# Side-chain changes in a minibinder against DivK

A site that mixes hydrocarbon side chains with charged and polar groups poses a two-part problem: a binder must displace water from the surface while compensating for the hydrogen bonds that the water supplied. Here the site belonged to DivK, a two-component system cell cycle response regulator from Pseudomonadota, and the binder was a 72-residue helical miniprotein. None of the binders was made or assayed, so all structures and binding effects are predictions.

Target sequence, possibly a single domain: MRKILVIEDNESNMKLASFLLENAGYLVLKATDAELGIELAIKEQPDLILMDVQLPGVDGLQATRVLKENPLTKQIHIIAMTALVMAGDREKIMDAGCNG

Starting binder: SYKERLIMQLLQMMKTLAKQIAETERQIAETERESGGTARGKREIRRLEKRLQALIYAYQLPSTVVELLLAD

In silico complex, binder last:
Amino acid sequence: MRKILVIEDNESNMKLASFLLENAGYLVLKATDAELGIELAIKEQPDLILMDVQLPGVDGLQATRVLKENPLTKQIHIIAMTALVMAGDREKIMDAGCNG
Amino acid sequence: SYKERLIMQLLQMMKTLAKQIAETERQIAETERESGGTARGKREIRRLEKRLQALIYAYQLPSTVVELLLAD
């Protein structure tokens, strides 16, 4: 069973992510901030990380760099989740998440 | 199969969310033109932008799950 780490501070977003992923047959690991997310990535070695880039404190882009620089976690695939709505941010969002 | 049915359901969810995203974007543009210089208009734009952020996140999740299912 593939393990997916979701790094998300919003309760409603976490519930939706957990529901969809668990219904698809994945095991979901939950982290409500970047620091816990990095810790769980090292400890649990998930097959995939869903990273909310708009986390408080250490933002998701910085957390992604930390994970990619650490030999213990750099092999783990990270998918960035974002809710940016500015024109340039829309282009980034479309690149990151939607070809369906 | 169950996998194929789930993918179809996720794609339909994405289609519905894409329509809501486009409608919310249109509402932001309309509010900007009609009242963007007023305090009331600026408050409404912030509300719509928050809704748009939630919709984009909600869209990305089923899209990601479809990709994962197709890779398996």
């Amino acid at each position: 069973m593939r393990k997916i780490l979701v790094i998300e501070d919003n309760e409603s977003n976490m519930k939706l992510a957990s529901f969809l992923l668990e219904n698809a047959g994945y095991l979901v690991l939950k982290a409500t901030d970047a620091e816990l997310g990095i810790e769980l990535a090292i400890k649990e070695q998930p097959d995939l990380i869903l990273m909310d880039v708009q986390l408080p404190g250490v933002d998701g882009l910085q957390a992604t760099r930390v994970l990619k620089e650490n030999p213990l976690t750099k092999q783990i695939h990270i998918i960035a989740m974002t809710a940016l709505v500015m024109a340039g941010d829309r282009e980034k969002i479309m690149d990151a998440g939607c070809n369906g | 199969s169950y996998k194929e049915r789930l993918i179809m359901q996720l794609l339909q969810m994405m289609k519905t969310l894409a329509k809501q995203i486009a409608e919310t974007e249109r509402q932001i543009a309309e509010t900007e033109r009609e009242s963007g210089g007023t305090a009331r208009g600026k408050r409404e734009i912030r509300r719509l932008e928050k809704r748009l952020q939630a919709l984009i996140y909600a869209y990305q999740l089923p899209s990601t799950v479809v990709e994962l299912l197709l890779a398996d």

The starting design could not be placed reliably on the target. Each variant was built from the best design so far and compared with it.

## Positions on the two binder helices

After L10D, in binder helix 1, the predicted interface was plausibly less stable. Neither design had a dependable placement, so contacts could not explain the decline. Aspartate favors helices less than leucine does and is costly to bury, which may have unsettled the binder itself. L10 was retained.

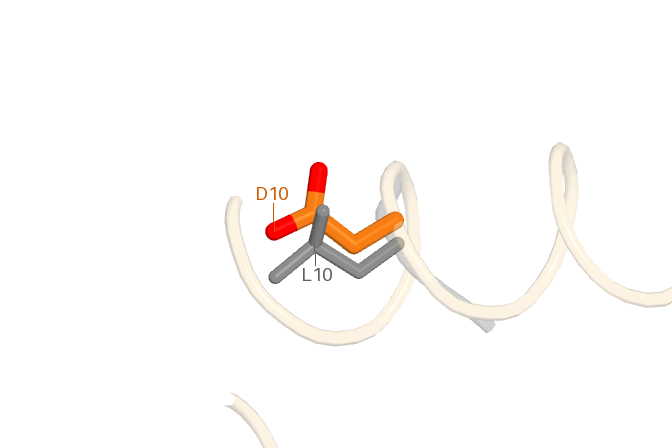
L10D, with the old binder laid onto the new pose and no target residue near enough to draw; close-ups show the old side chain in gray, the new one in orange and target residues in blue. Only one of the repeated predictions is pictured each time, with dashes for its possible hydrogen bonds; a bond that most other predictions lack is treated as absent in the text.

The model suggested that T64S, in helix 2, left affinity for the target lower than before. Serine keeps the hydroxyl of threonine but lacks its methyl group. The binding arrangement was uncertain with either residue, so no particular contact could be blamed, and the change was dropped.

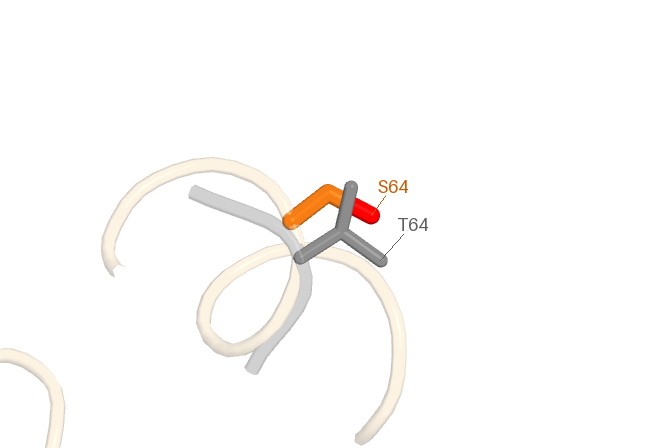
T64S, with the old binder laid onto the new pose and no target residue near enough to draw.

Relative to the best design so far, T64V seemed to strongly favor predicted complex formation. Where the threonine design had no settled position, the variant docked with binder V64 against I79, on a target strand. Valine has nearly the shape of threonine, with a methyl in place of the hydroxyl. It probably allowed this nonpolar patch to be covered without stranding a polar group away from water. T64V was carried forward.

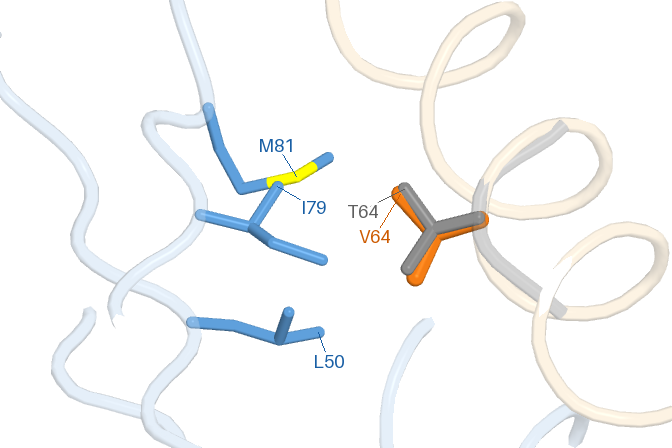
T64V with target residues L50, I79 and M81.

## Around the target's helix

With Y2F, at the start of binder helix 1, the modelled interface was plausibly less stable. Binder Y2 had formed a hydrogen bond to the backbone of target N23, whereas phenylalanine only grazed that residue. Because the two side chains differ by just a hydroxyl, the lost bond was the likely cause. Y2 stayed.

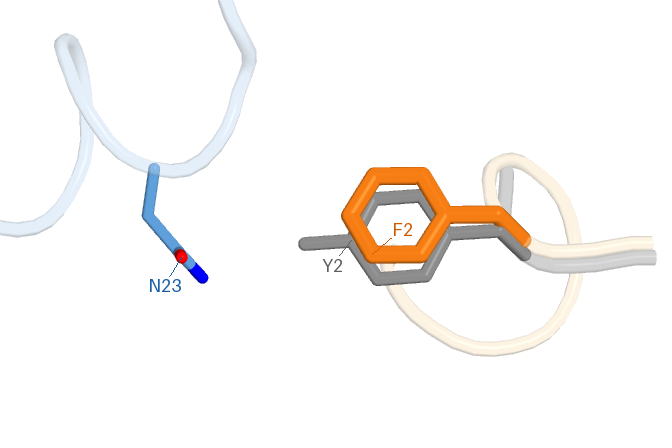
Y2F with target residue N23.

According to the model, V65R in helix 2 left affinity much lower than before. Binder V65 had rested against L20 and L21 of the target's helix, and with arginine the binder could no longer be positioned reliably. A long, charged side chain was presumably a poor match for two leucines that offered it no polar partner. The variant was discarded.

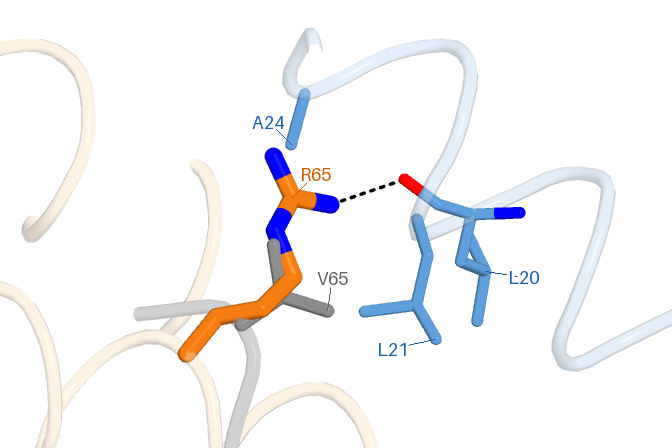
V65R with target residues L20, L21 and A24.

L17V, in binder helix 1, appeared to favor complex formation in the predictions. Neither leucine nor valine made lasting contact with the target, but contacts shifted elsewhere. Binder L61 and P62 came to lie against target L20, while binder V65 lost that contact and binder Y57 lost its hydrogen bond and packing with target E8. The smaller side chain may have altered how the binder's helices sat together, although the contacts did not show why the exchange helped. L17V was kept.

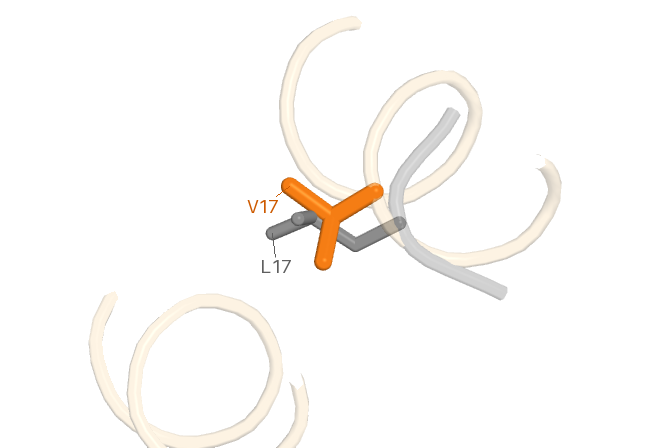
L17V, with no target residue near enough to draw.

## Helix 2 and the terminal loop

The predicted interface after Q53S, in helix 2, was plausibly about as stable as before. Binder Q53 had leaned on A83 in a target loop, and the shorter serine only brushed target Q54 and A83. The glutamine's contact therefore seemed to contribute little. The best design so far was unchanged.

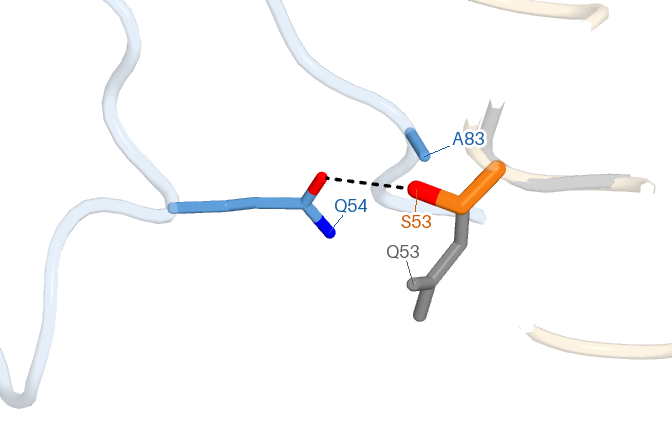
Q53S with target residues Q54 and A83.

The model suggested that L68I and L69F, made together near the end of helix 2, left affinity far lower. Binder L68 had nestled against target Y26 and L48, with a backbone hydrogen bond to Y26. Isoleucine kept the packing and also reached target I4 and I79, but the hydrogen bond was gone. Binder L69 had lain against target A24, whereas phenylalanine merely skimmed target A24 and Y26.

New packing appeared between binder V64 and target M81, and between binder D72 and target R2 and Y26, so a wider spread of contacts did not ensure a better design. Branching near the backbone at 68 or ring bulk at 69 may have disturbed the fit, but their effects could not be separated. Both leucines were retained.

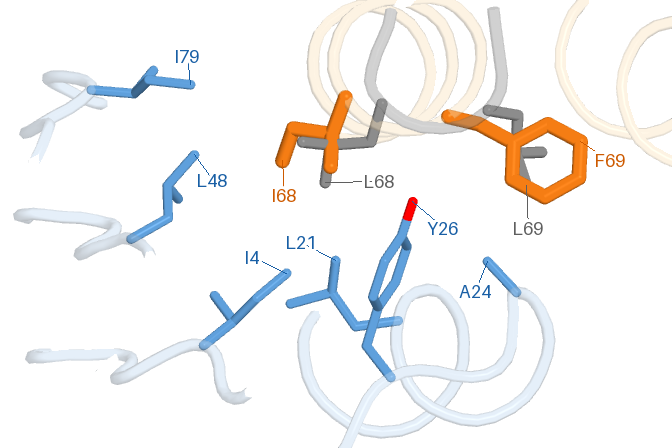
L68I and L69F with target residues I4, L21, A24, Y26, L48 and I79.

D72I, in the binder's terminal loop, seemed to strongly disfavor the modelled complex. Binder D72 had made a salt bridge with target R2 and a hydrogen bond with target Y26. Isoleucine can form neither through its side chain and made only glancing contact with R2. The backbone hydrogen bond from binder L68 to target Y26 also disappeared, suggesting that the aspartate helped hold this end of the binder in place. D72 stayed.

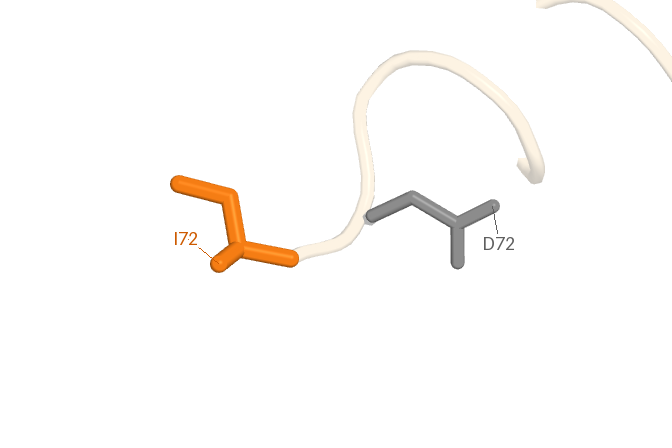
D72I, with the old binder laid onto the new pose and no target residue near enough to draw.

## Helix 2 across the target's helix and strands

After A58Y, the computed interface was plausibly much less stable. Binder A58 had only lightly touched target L16, and the tyrosine variant had no dependable binding arrangement. A light contact need not imply spare room, and the ring may have crowded the target or the binder's own side chains. The change was dropped.

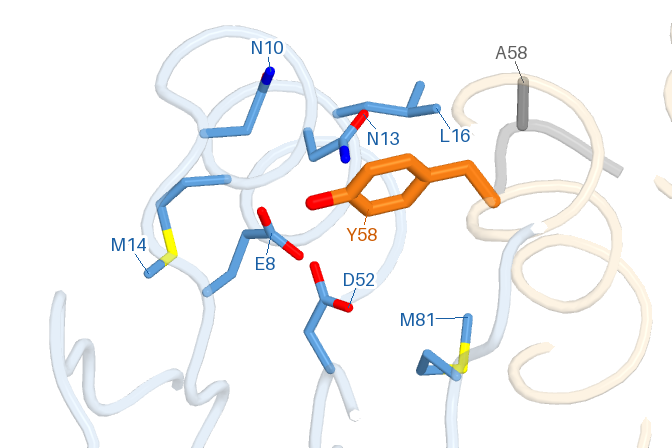
A58Y, with the variant laid onto the earlier design's pose, among target residues E8, N10, N13, M14, L16, D52 and M81.

In the model, L61A left affinity about where it was. Binder L61 had contacted target L16, A17, L20 and M81, of which alanine kept only L16, and binder M13 lost its packing with target L16. In exchange, binder Y57 met target A17, binder V64 met target L50, and binder V65 regained target L20. Neighboring residues apparently made up for the missing leucine, but the variant was not adopted.

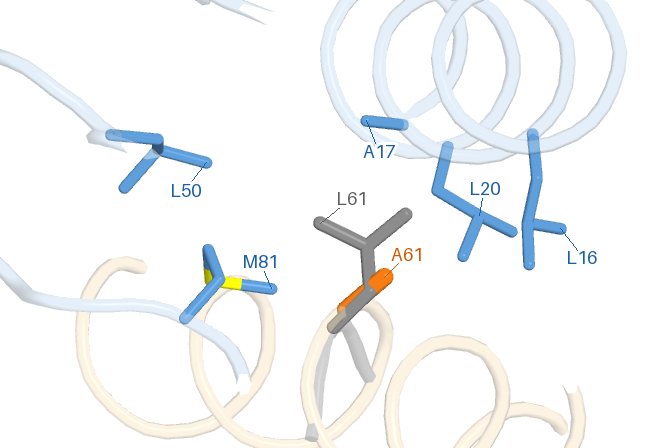
L61A with target residues L16, A17, L20, L50 and M81.

Compared with the best design so far, V64Y seemed to strongly disfavor predicted complex formation. Tyrosine reached target L48 and L50 as well as I79, which valine had contacted, but binder L68 lost its backbone hydrogen bond to target Y26. The large ring may have propped the helix away from the strands or brought a hydroxyl into nonpolar surroundings. V64 was retained.

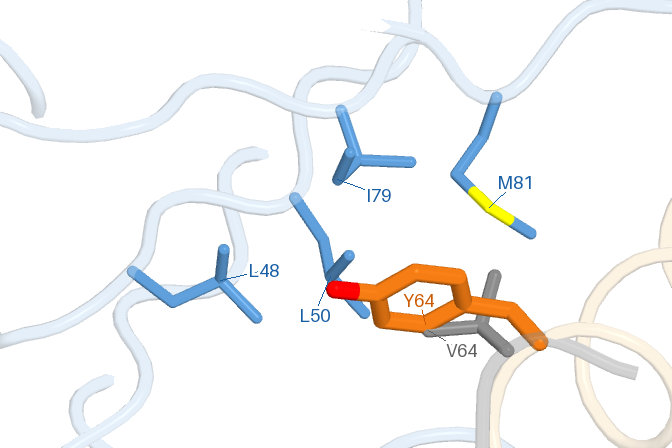
V64Y with target residues L48, L50, I79 and M81.

With Q53S and L61A combined, the predicted interface was plausibly more stable. Binder S53 gave up the glutamine's packing with target A83 and only brushed target Q54 and T82. Binder A61 lightly touched target L16, A17, L20 and M81, where leucine had made firmer contact. Meanwhile, binder Y57 gained packing with target E8 and A17, and binder V64 with target L50.

Each change had been roughly neutral alone, so the gain belonged to the pair. Shortening side chains on both sides of binder Y57 may have let the helix settle more closely onto the target. Both changes were carried forward.

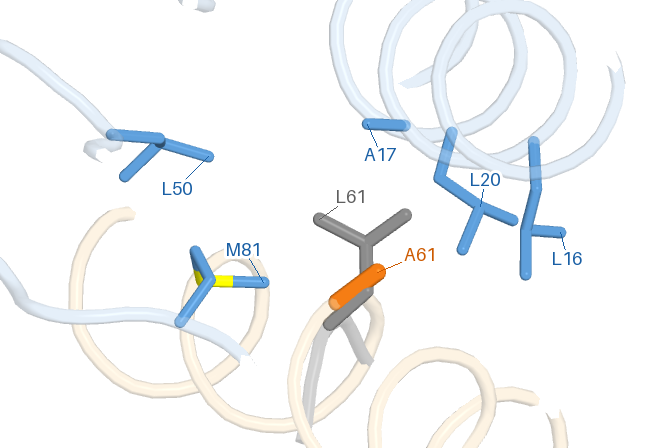
L61A in the variant that also carried Q53S, with target residues L16, A17, L20, L50 and M81.

The model indicated that Y57K left affinity much lower than before. Binder Y57 had spanned target E8, N13, A17 and M81, and with lysine the binder's placement became uncertain. Although lysine could in principle pair with target E8, its flexible chain probably could not replace a broad ring lying across both polar and nonpolar residues. Y57 stayed.

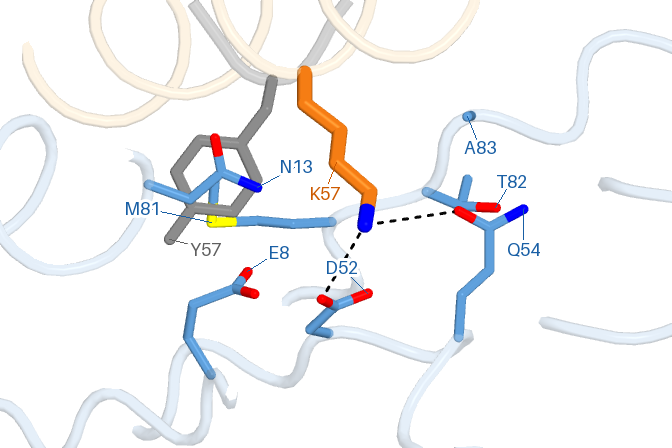
Y57K with target residues E8, N13, D52, Q54, M81, T82 and A83.

V64A appeared to strongly disfavor complex formation in the model. Binder V64 had sat against target L50 and I79, whereas the alanine variant could not be docked with confidence. Alanine was probably too short to cover the patch. Together with the threonine, serine and tyrosine results, this suggested a need for both nonpolar character and intermediate size. Valine was retained.

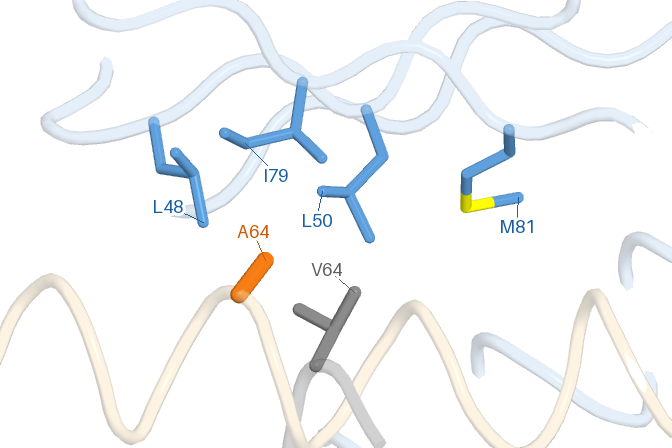
V64A with target residues L48, L50, I79 and M81.

After Y59H, the modelled interface was plausibly much less stable. Neither residue kept up a contact with the target, so the interface offered no direct explanation. The tyrosine may have supported the binder's own fold in a way that the smaller, more polar histidine could not. The variant was discarded.

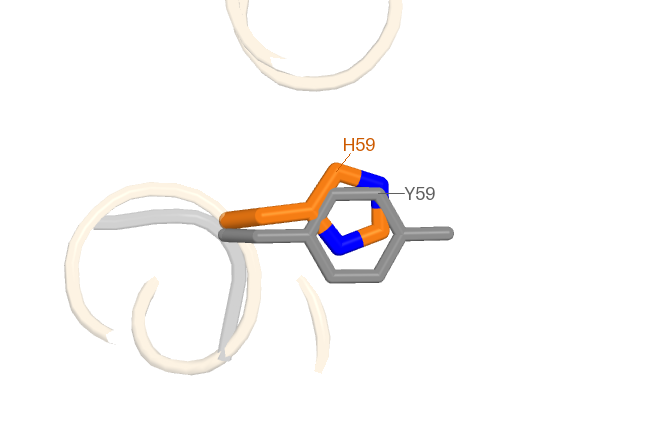
Y59H, with no target residue near enough to draw.

## The interface as a whole

The best design overall carried L17V, Q53S, L61A and T64V. It was predicted to bind far better than the starting design, and its interface was modelled with confidence.

Final binder: SYKERLIMQLLQMMKTVAKQIAETERQIAETERESGGTARGKREIRRLEKRLSALIYAYQAPSVVVELLLAD

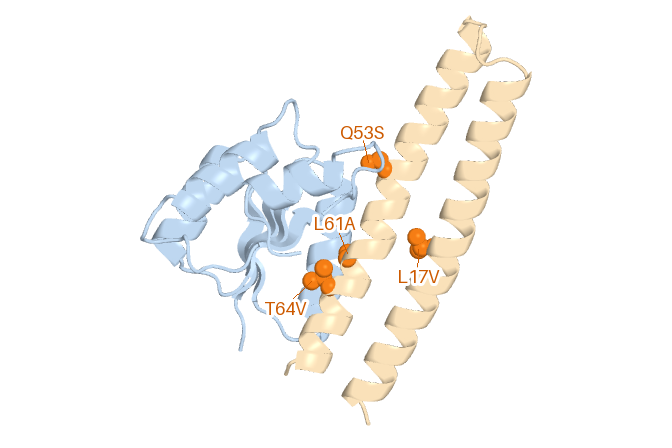
The whole final complex, with the target in pale blue, the binder in pale orange and side chains that differ from the start as orange spheres.

The predictions favored a helix that covered the target's nonpolar surface with closely sized side chains. Valine suited binder position 64, against target L50 and I79, and position 65, against target L20 and L21. The aromatic ring of binder Y57 covered target E8, N13, A17 and M81, and the leucine pair at 68 and 69 fitted beside target Y26. Polar links were favored at the margins: a tyrosine hydroxyl at binder position 2 for the backbone of target N23, and a carboxylate at 72 for target R2 and Y26.

Other contacts were present but were not probed by any change. Binder L6 met target A24, binder M13 and P62 met target L20, and binder I56 met target A83. Binder Q60 lay against target M81 and T82 and formed a hydrogen bond to the T82 backbone.

Small residues at binder positions 53 and 61 were favored as a pair. Away from direct contact, the predictions preferred valine to leucine at 17 and tyrosine to histidine at 59. They argued against lysine at 57, arginine at 65, a bulky ring at 58, polar, undersized or oversized residues at 64, and removal of the polar groups at either end of the binder.